Q: The target is a helix-turn-helix transcriptional regulator from unclassified Cenarchaeum: MSRSISLLQLLKYDTTQKILVALADAESRALLLATIKDEKSAAELSEELHIPLSSVYKKLSTLVDLALMEVTRIDVEPRGRKKFKLYKSRIAKAEIRIEGSKPETILELAPN

The starting antibody Fv, numbered sequentially along each chain, is: VH: QITLKESGPTLVKPTQTLTLTCTVSGFSVTSYIVHWIRQPPGKALEWLGLISYRGNKNYNAAFMSRLTITKDNSKNQVVLTMNNMDPVDTATYYCARGDPISPYFPYWGQGTLVTVSS VL: DIQMTQSPSSLSASVGDRVTITCKASQDIDDDLAWYQQKPGKAPKLLIYDATKRFTGVPDRFSGSGYGTDFTFTISSLQPEDIATYFCQQNDDFPYTFGQGTKLEIK

A model of the two together, with the target as the first chain:
């Protein structure tokens, strides 16, 4: 069953513009693509994508705020003092349409 | 219905090894972190350690030399082993489930009192 | 390890009173603090998480506030069933640590 109409209704708010800006960033797109199938830590993403860890945290925070990414769980290291988050993309596909009435963004959910 | 239940001996002699089993239902130990926490009579709670859904462990340094936490995914059980028990280790022992995102304890077992005496 | 210090250690109040309990962390823990209720012979019950968020099914009279090192737990109108020990727990750093508790009694 198609979900494009339902996603369009959810994206009628001001957040559509913010989503477009976020998806224009190549590193943010790489973060989303790398986590469609598997949840990953910021450290794993930094290493795999060769993005500085601080930049990864900033971009993940933005993507979570926009509901494009989610924190799925926390995990630990054996002797660490801190827990850490695992992230997964909430979307598998994004499509941008510009037609006579208004621009729209269509998002397709990532598999569980 | 999410439940946790601690089982094992209630009386242990000094120097012996305590083994407690936390049997859980309503969730899988492959999806949530399980913690062990104890409360000496009339005293504050003490966090002992955890085992994560991936099998990662983190132990309180005060107990680390004699504490082991393992799990059996097929039985949905988490096992606490504490060596060289002493009368000061007399406490109610709880297992608890953390939330996947926020590390607080919404679900606790009923607890089991373990007395360590000669 | 992060020390959690509660005040007061015990408290007596009347039904309908506003009750305030404080918890101080020995270092900045952001909002990584939970509040629990424990009745005699029972396991703790989660009331507040992330310093201010009420757990599902917890009555509106229970609230939390604070950020950093100083945290407050409030019962806006004390009920007879609220007799218990209340304590905070930090989850910022391992090992997780608990306050010593505040025993609440009704006059």

A: All structures and binding effects discussed here are predictions, and none has been measured.

Q: With H: and L: marking the antibody's heavy and light chains, what does H:P103Q + L:F94D do in round one?

A: Computed binding goes down sharply, so the starting design remains the reference, the best so far. H:Pro103 lies against target Ile74 and Lys83, while L:Phe94 nestles among target Val76, Arg81, Lys82 and Lys83. The variant has no reliable pose, but a small, charged aspartate probably cannot replace the ring's broad contact, even among basic residues.

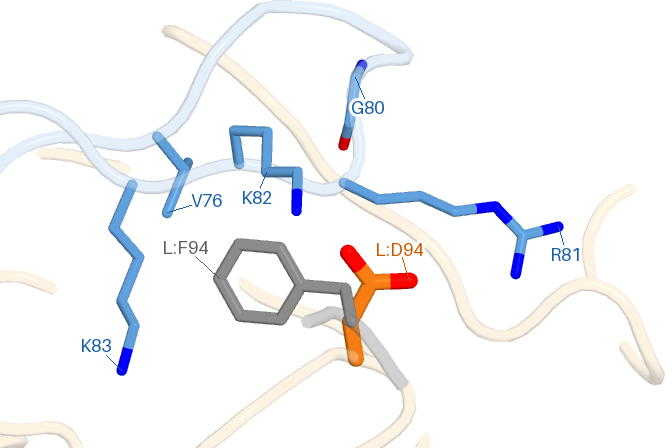
L:F94D is shown near target Val76 and Gly80 to Lys83, with the old side chain gray, the new one orange and the target's residues blue. In every panel, a dashed line is a polar contact in that particular model; a bond that most other predictions lack is treated as absent in the text.

Q: What about H:L50E + L:D93T?

A: Computed binding goes down a long way. In the reference, H:Leu50 touches target Val76, and L:Asp93 forms salt bridges with target Arg81 and Lys82. The new contacts are uncertain, though placing a charge against valine is a plausible cost.

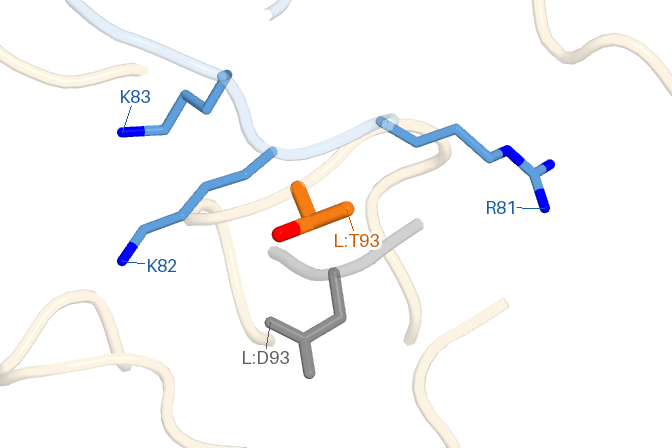
L:D93T is shown with target Arg81, Lys82 and Lys83.

Q: And H:L50M + H:D99M?

A: This pair also sends computed binding far down, with no dependable pose. Flexible methionine may fit target Val76 less well than branched leucine. H:Asp99 has no steady target contact, so the contacts cannot explain any part it plays.

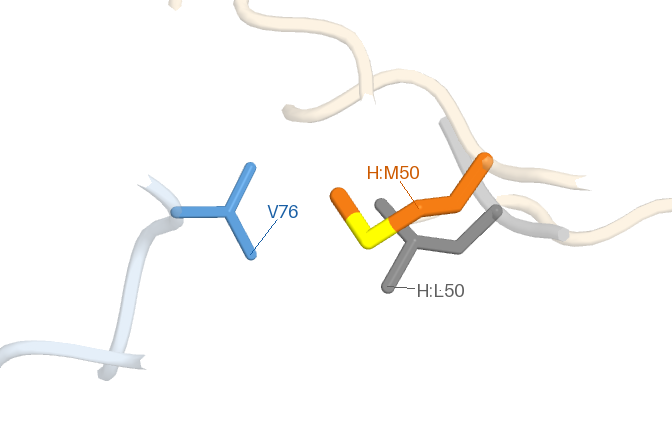
H:L50M is shown beside target Val76.

Q: How does H:N58L + L:F94I fare?

A: Computed binding goes down steeply. H:Asn58 hydrogen-bonds to the target backbone at Glu77, Pro78 and Gly80, which a leucine side chain cannot do. Isoleucine keeps L:94 hydrophobic but lacks the flat ring. Both changes may loosen the hold on this target loop, although the variant cannot be placed reliably.

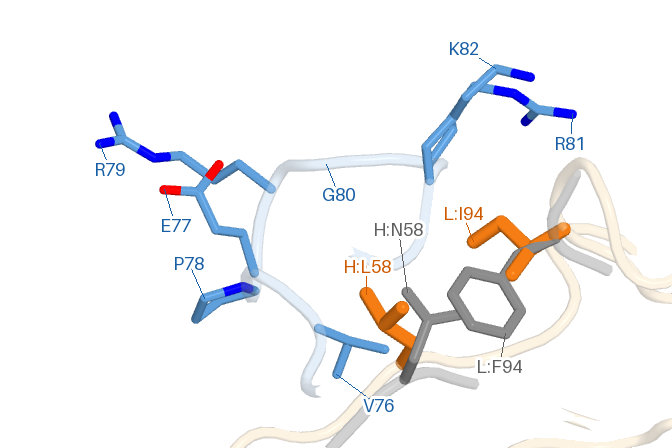
L:F94I + H:N58L is shown along target Val76 to Lys82.

Q: What happens with H:Y53E + L:F94I?

A: Again computed binding goes far down, and the pose is unresolved. H:Tyr53 covers target Arg73, Ile74, Asp75 and Leu86 and hydrogen-bonds to the Ile74 backbone. Glutamate would offer less surface and could repel Asp75, but with two rings removed together, neither loss can be singled out.

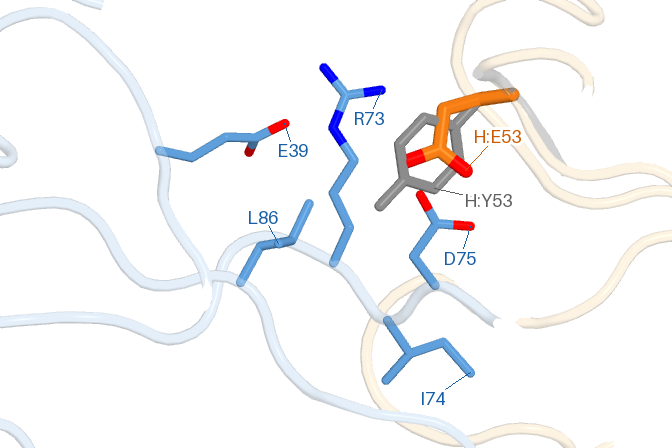
H:Y53E is laid onto the earlier design's pose, near target Arg73, Ile74, Asp75 and Leu86.

Q: What comes of H:Y53F + L:D93I?

A: Computed binding goes up, and this becomes the reference. H:Phe53 covers the same four target residues without the tyrosine's hydrogen bond. L:Ile93 gives up both salt bridges and rests against target Arg81 and Lys82, while L:Asp92 loses its backbone hydrogen bond to that lysine. Arginine and lysine have long hydrocarbon stems, so nonpolar contact may repay the lost bonds, though neither change is tested alone.

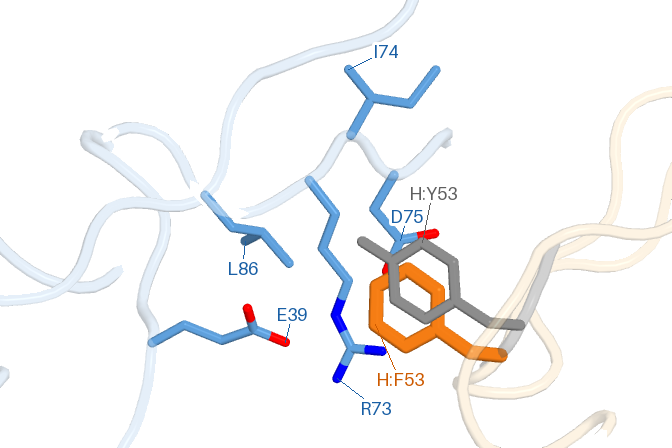
H:Y53F is shown with target Arg73, Ile74, Asp75 and Leu86.

Q: From there, what does H:F53Y + H:P103E do?

A: It takes computed binding up, and both changes carry forward. H:Tyr53 regains its bond to the target Ile74 backbone. H:Glu103 leans on Ile74, whereas the proline was touching target Lys83. Elsewhere, H:Ile101 gains contact with target Val71, and H:Arg54 loses its salt bridge to target Asp75 and its contact with Leu86. A better seating of the heavy chain's third binding loop may contribute.

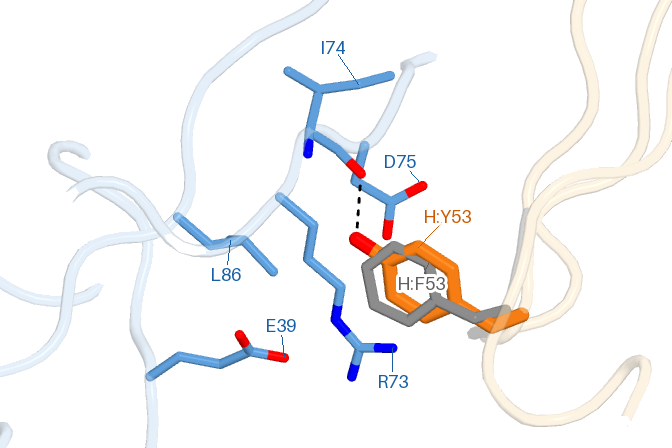
H:F53Y is shown among target Arg73, Ile74, Asp75 and Leu86.

Q: How about H:N56M + L:F94Q?

A: Computed binding goes down heavily, and no trustworthy pose emerges. H:Asn56 hydrogen-bonds to target Asp75 and the Val76 backbone, bonds that methionine is unlikely to keep. Glutamine meanwhile puts a flexible, polar side chain where the L:Phe94 ring meets the target loop.

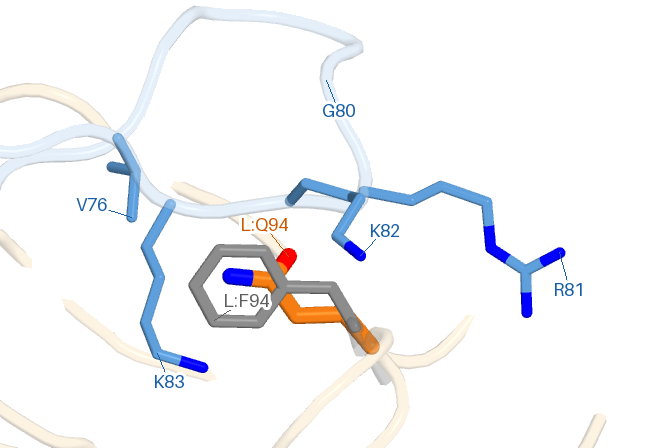
L:F94Q is shown with target Val76 and Gly80 to Lys83.

Q: And H:N58D + L:F94N?

A: Here too computed binding goes far down. In the reference, H:Asn58 touches target Val76 and bonds to the backbone of Glu77 and Gly80. Aspartate has a similar shape, but its side chain cannot donate hydrogen bonds, and asparagine at L:94 is much smaller than the ring. Without a settled pose, either remains a possible cause.

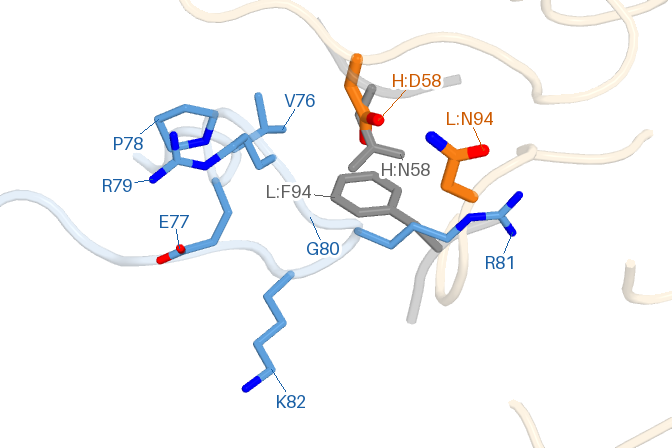
L:F94N + H:N58D is shown beside target Val76 to Lys82.

Q: What is the effect of H:S31E + L:D92W?

A: Computed binding stays about level, so the reference is kept. H:Glu31 bonds to target Arg73 through its backbone, just as serine does. L:Trp92 gives up the aspartate's salt bridge to target Lys82 and only grazes Lys82 and Lys83, which suggests that this bridge is dispensable.

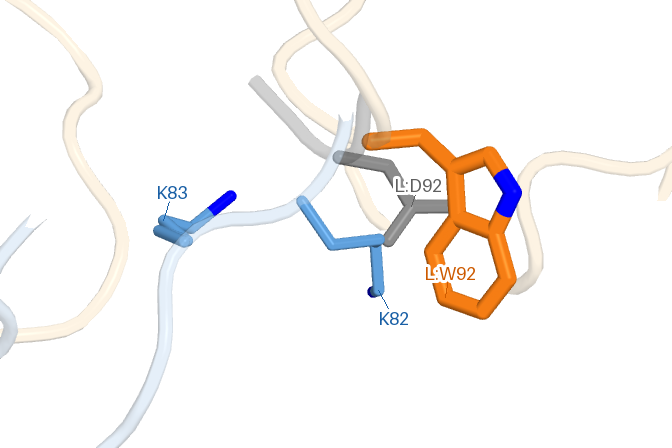
L:D92W is shown near target Lys82 and Lys83.

Q: Where does H:T30E + H:Y53K lead?

A: Computed binding goes down by a wide margin, leaving the pose uncertain. H:Thr30 only brushes target Arg73, so the loss of H:Tyr53 seems the likelier cause. Lysine lacks its flat face and would bring a positive charge near that arginine.

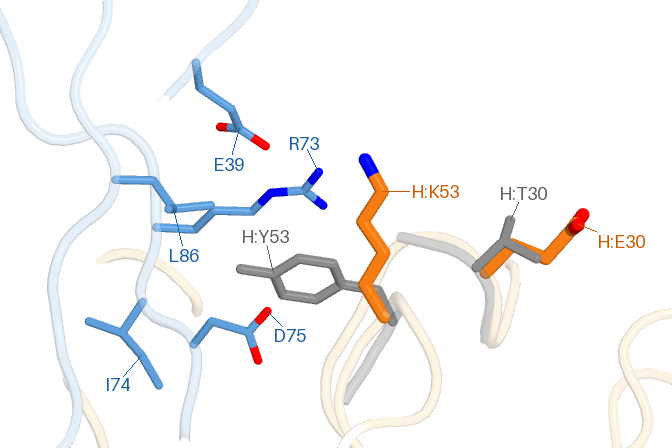
H:Y53K + H:T30E is laid onto the earlier design's pose, near target Arg73, Ile74, Asp75 and Leu86.

Q: What about H:L50Y + H:P100N?

A: That round drives computed binding far down. Tyrosine may be too bulky where H:Leu50 meets target Val76. H:Pro100 rests on target Arg73 and shares a backbone hydrogen bond with Ile74, an arrangement that proline's rigidity may support. The new contacts cannot be assigned.

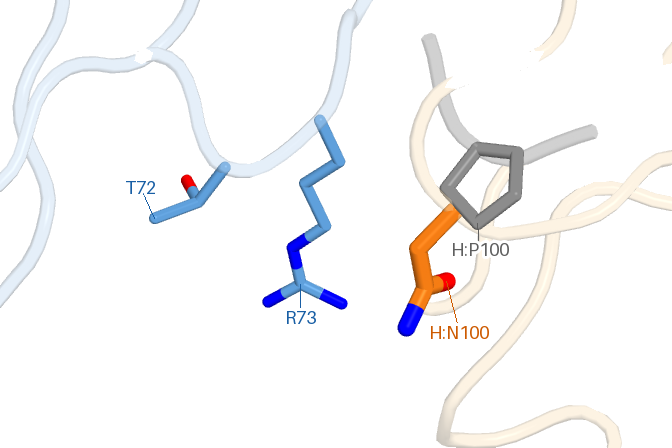
H:P100N is laid onto the earlier design's pose, beside target Thr72 and Arg73.

Q: How does H:Y53F + H:N56T turn out?

A: Computed binding goes up, making this the reference. H:Phe53 keeps the ring contacts without the hydrogen bond. H:Thr56 drops the asparagine's hydrogen bonds but lies along target Val76, Glu77 and Pro78, where asparagine rested only on Val76. H:Arg54 recovers its salt bridge to target Asp75, while H:Asn58 stops leaning on Val76. Threonine's methyl group may suit this partly nonpolar stretch, though its effect is not isolated.

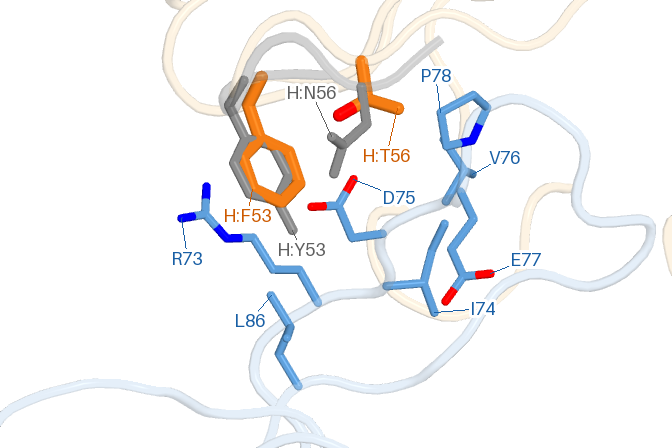
H:Y53F + H:N56T is shown with target Arg73 to Pro78 and Leu86.

Q: What follows from H:F53L + L:I93P?

A: Computed binding goes down sharply, with no clear placement on the target. Leucine probably covers less of the target strands than H:Phe53. Proline replaces the isoleucine lying against target Arg81 and Lys82, and it could distort the backbone next to L:Phe94.

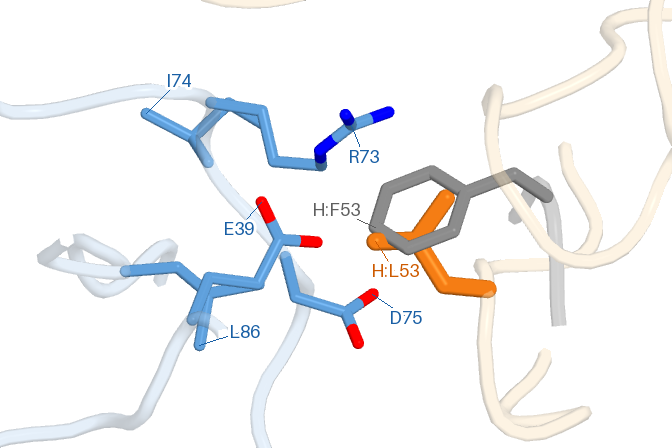
H:F53L is shown near target Arg73, Ile74, Asp75 and Leu86.

Q: And H:R54T + L:F94E?

A: With these, computed binding goes far down. Threonine cannot form the H:Arg54 salt bridge to target Asp75, and glutamate removes the L:Phe94 ring. The pose is unresolved, but any attraction to the target's basic loop appears too little to compensate.

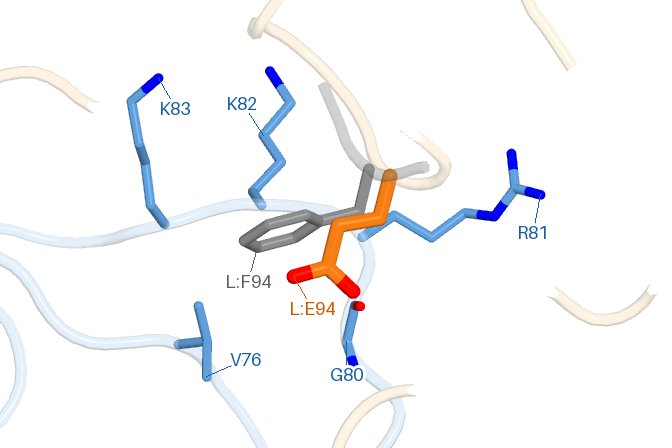
L:F94E is shown with target Val76 and Gly80 to Lys83.

Q: What does H:F53E + L:D92Y do?

A: Computed binding goes down steeply. H:Glu53 gains a salt bridge to target Arg73, but loses the ring's contacts with Ile74, Asp75 and Leu86 and sits near the like charge of Asp75. H:Ser52 also loses its hydrogen bond to that aspartate. L:Tyr92 gives up the salt bridge and skims target Lys82 and Lys83, much like the tryptophan in the level round, so H:53 is the likelier source of the drop.

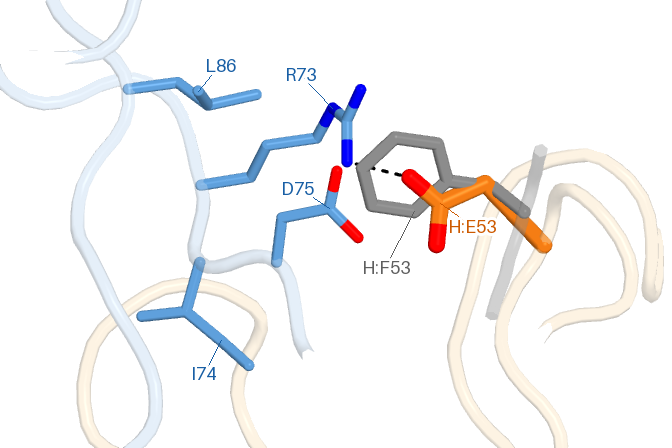
H:F53E is shown beside target Arg73, Ile74, Asp75 and Leu86.

Q: How about H:F53I + L:D92A?

A: Computed binding goes a long way down. Of the ring's four target partners, H:Ile53 keeps only Arg73, suggesting that hydrophobicity without the ring's reach is insufficient. L:Ala92 loses the salt bridge and hardly meets target Arg81 and Lys82, and H:Asn58 loses its bond to the target Pro78 backbone.

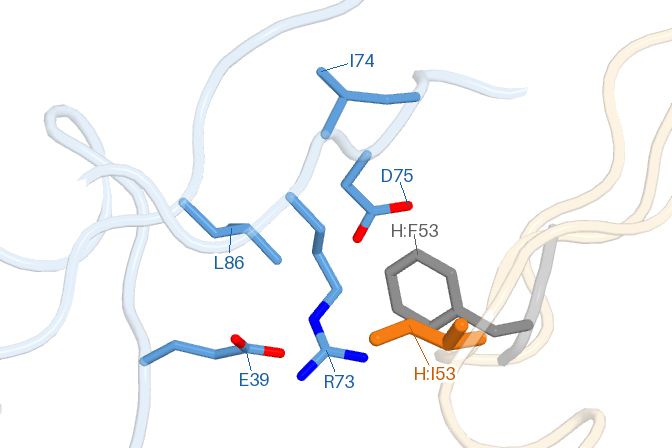
H:F53I is shown with target Arg73, Ile74, Asp75 and Leu86.

Q: What happens with H:T56M + L:F94E?

A: The pair pulls computed binding far down and yields no reliable pose. Methionine may be too long for the place H:Thr56 fills along target Val76 to Pro78, but losing the L:Phe94 ring could account for the drop by itself.

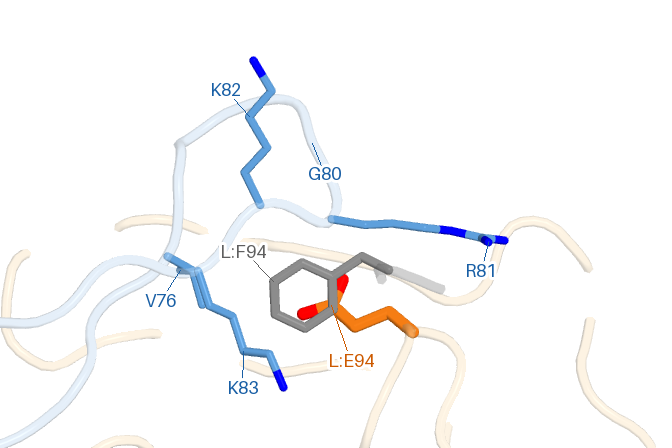
L:F94E is shown near target Val76 and Gly80 to Lys83.

Q: Which design ranks highest overall?

A: The reference from round thirteen, which carries H:Y53F + H:N56T + H:P103E + L:D93I. Relative to the start, its computed binding goes up greatly, and its interface is predicted with confidence. Its sequence is: VH: QITLKESGPTLVKPTQTLTLTCTVSGFSVTSYIVHWIRQPPGKALEWLGLISFRGTKNYNAAFMSRLTITKDNSKNQVVLTMNNMDPVDTATYYCARGDPISEYFPYWGQGTLVTVSS VL: DIQMTQSPSSLSASVGDRVTITCKASQDIDDDLAWYQQKPGKAPKLLIYDATKRFTGVPDRFSGSGYGTDFTFTISSLQPEDIATYFCQQNDIFPYTFGQGTKLEIK

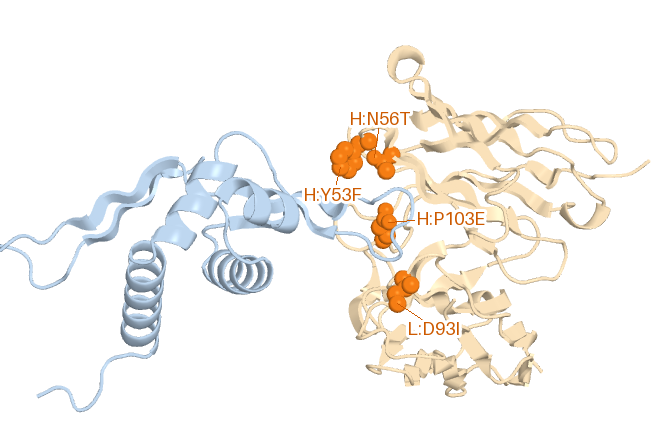
The whole final complex is shown with the target pale blue, the binder pale orange and the side chains that differ from the start as orange spheres.

Q: What does this target want from a binder?

A: The predictions favor two aromatic rings. One is phenylalanine or tyrosine at H:53, spanning target Arg73 to Asp75 and Leu86. The other is L:Phe94, between target Val76 and Arg81 to Lys83. Every variant lacking either ring has far lower computed binding, although each also carries a second change.

Around the rings, the predictions favor close side-chain contact: H:Leu50 on target Val76, compact H:Thr56 along Val76 to Pro78, H:Glu103 on Ile74, and nonpolar L:Ile93 against Arg81 and Lys82. They also favor keeping H:Asn58 and H:Pro100 bonded to the target backbone, with H:Ser52 and H:Arg54 engaging target Asp75. H:31 and L:92 appear more tolerant. The changes to avoid are resizing H:Leu50 or making it charged, and above all trading either ring for an aliphatic or charged side chain, even when an opposite charge lies nearby on the target.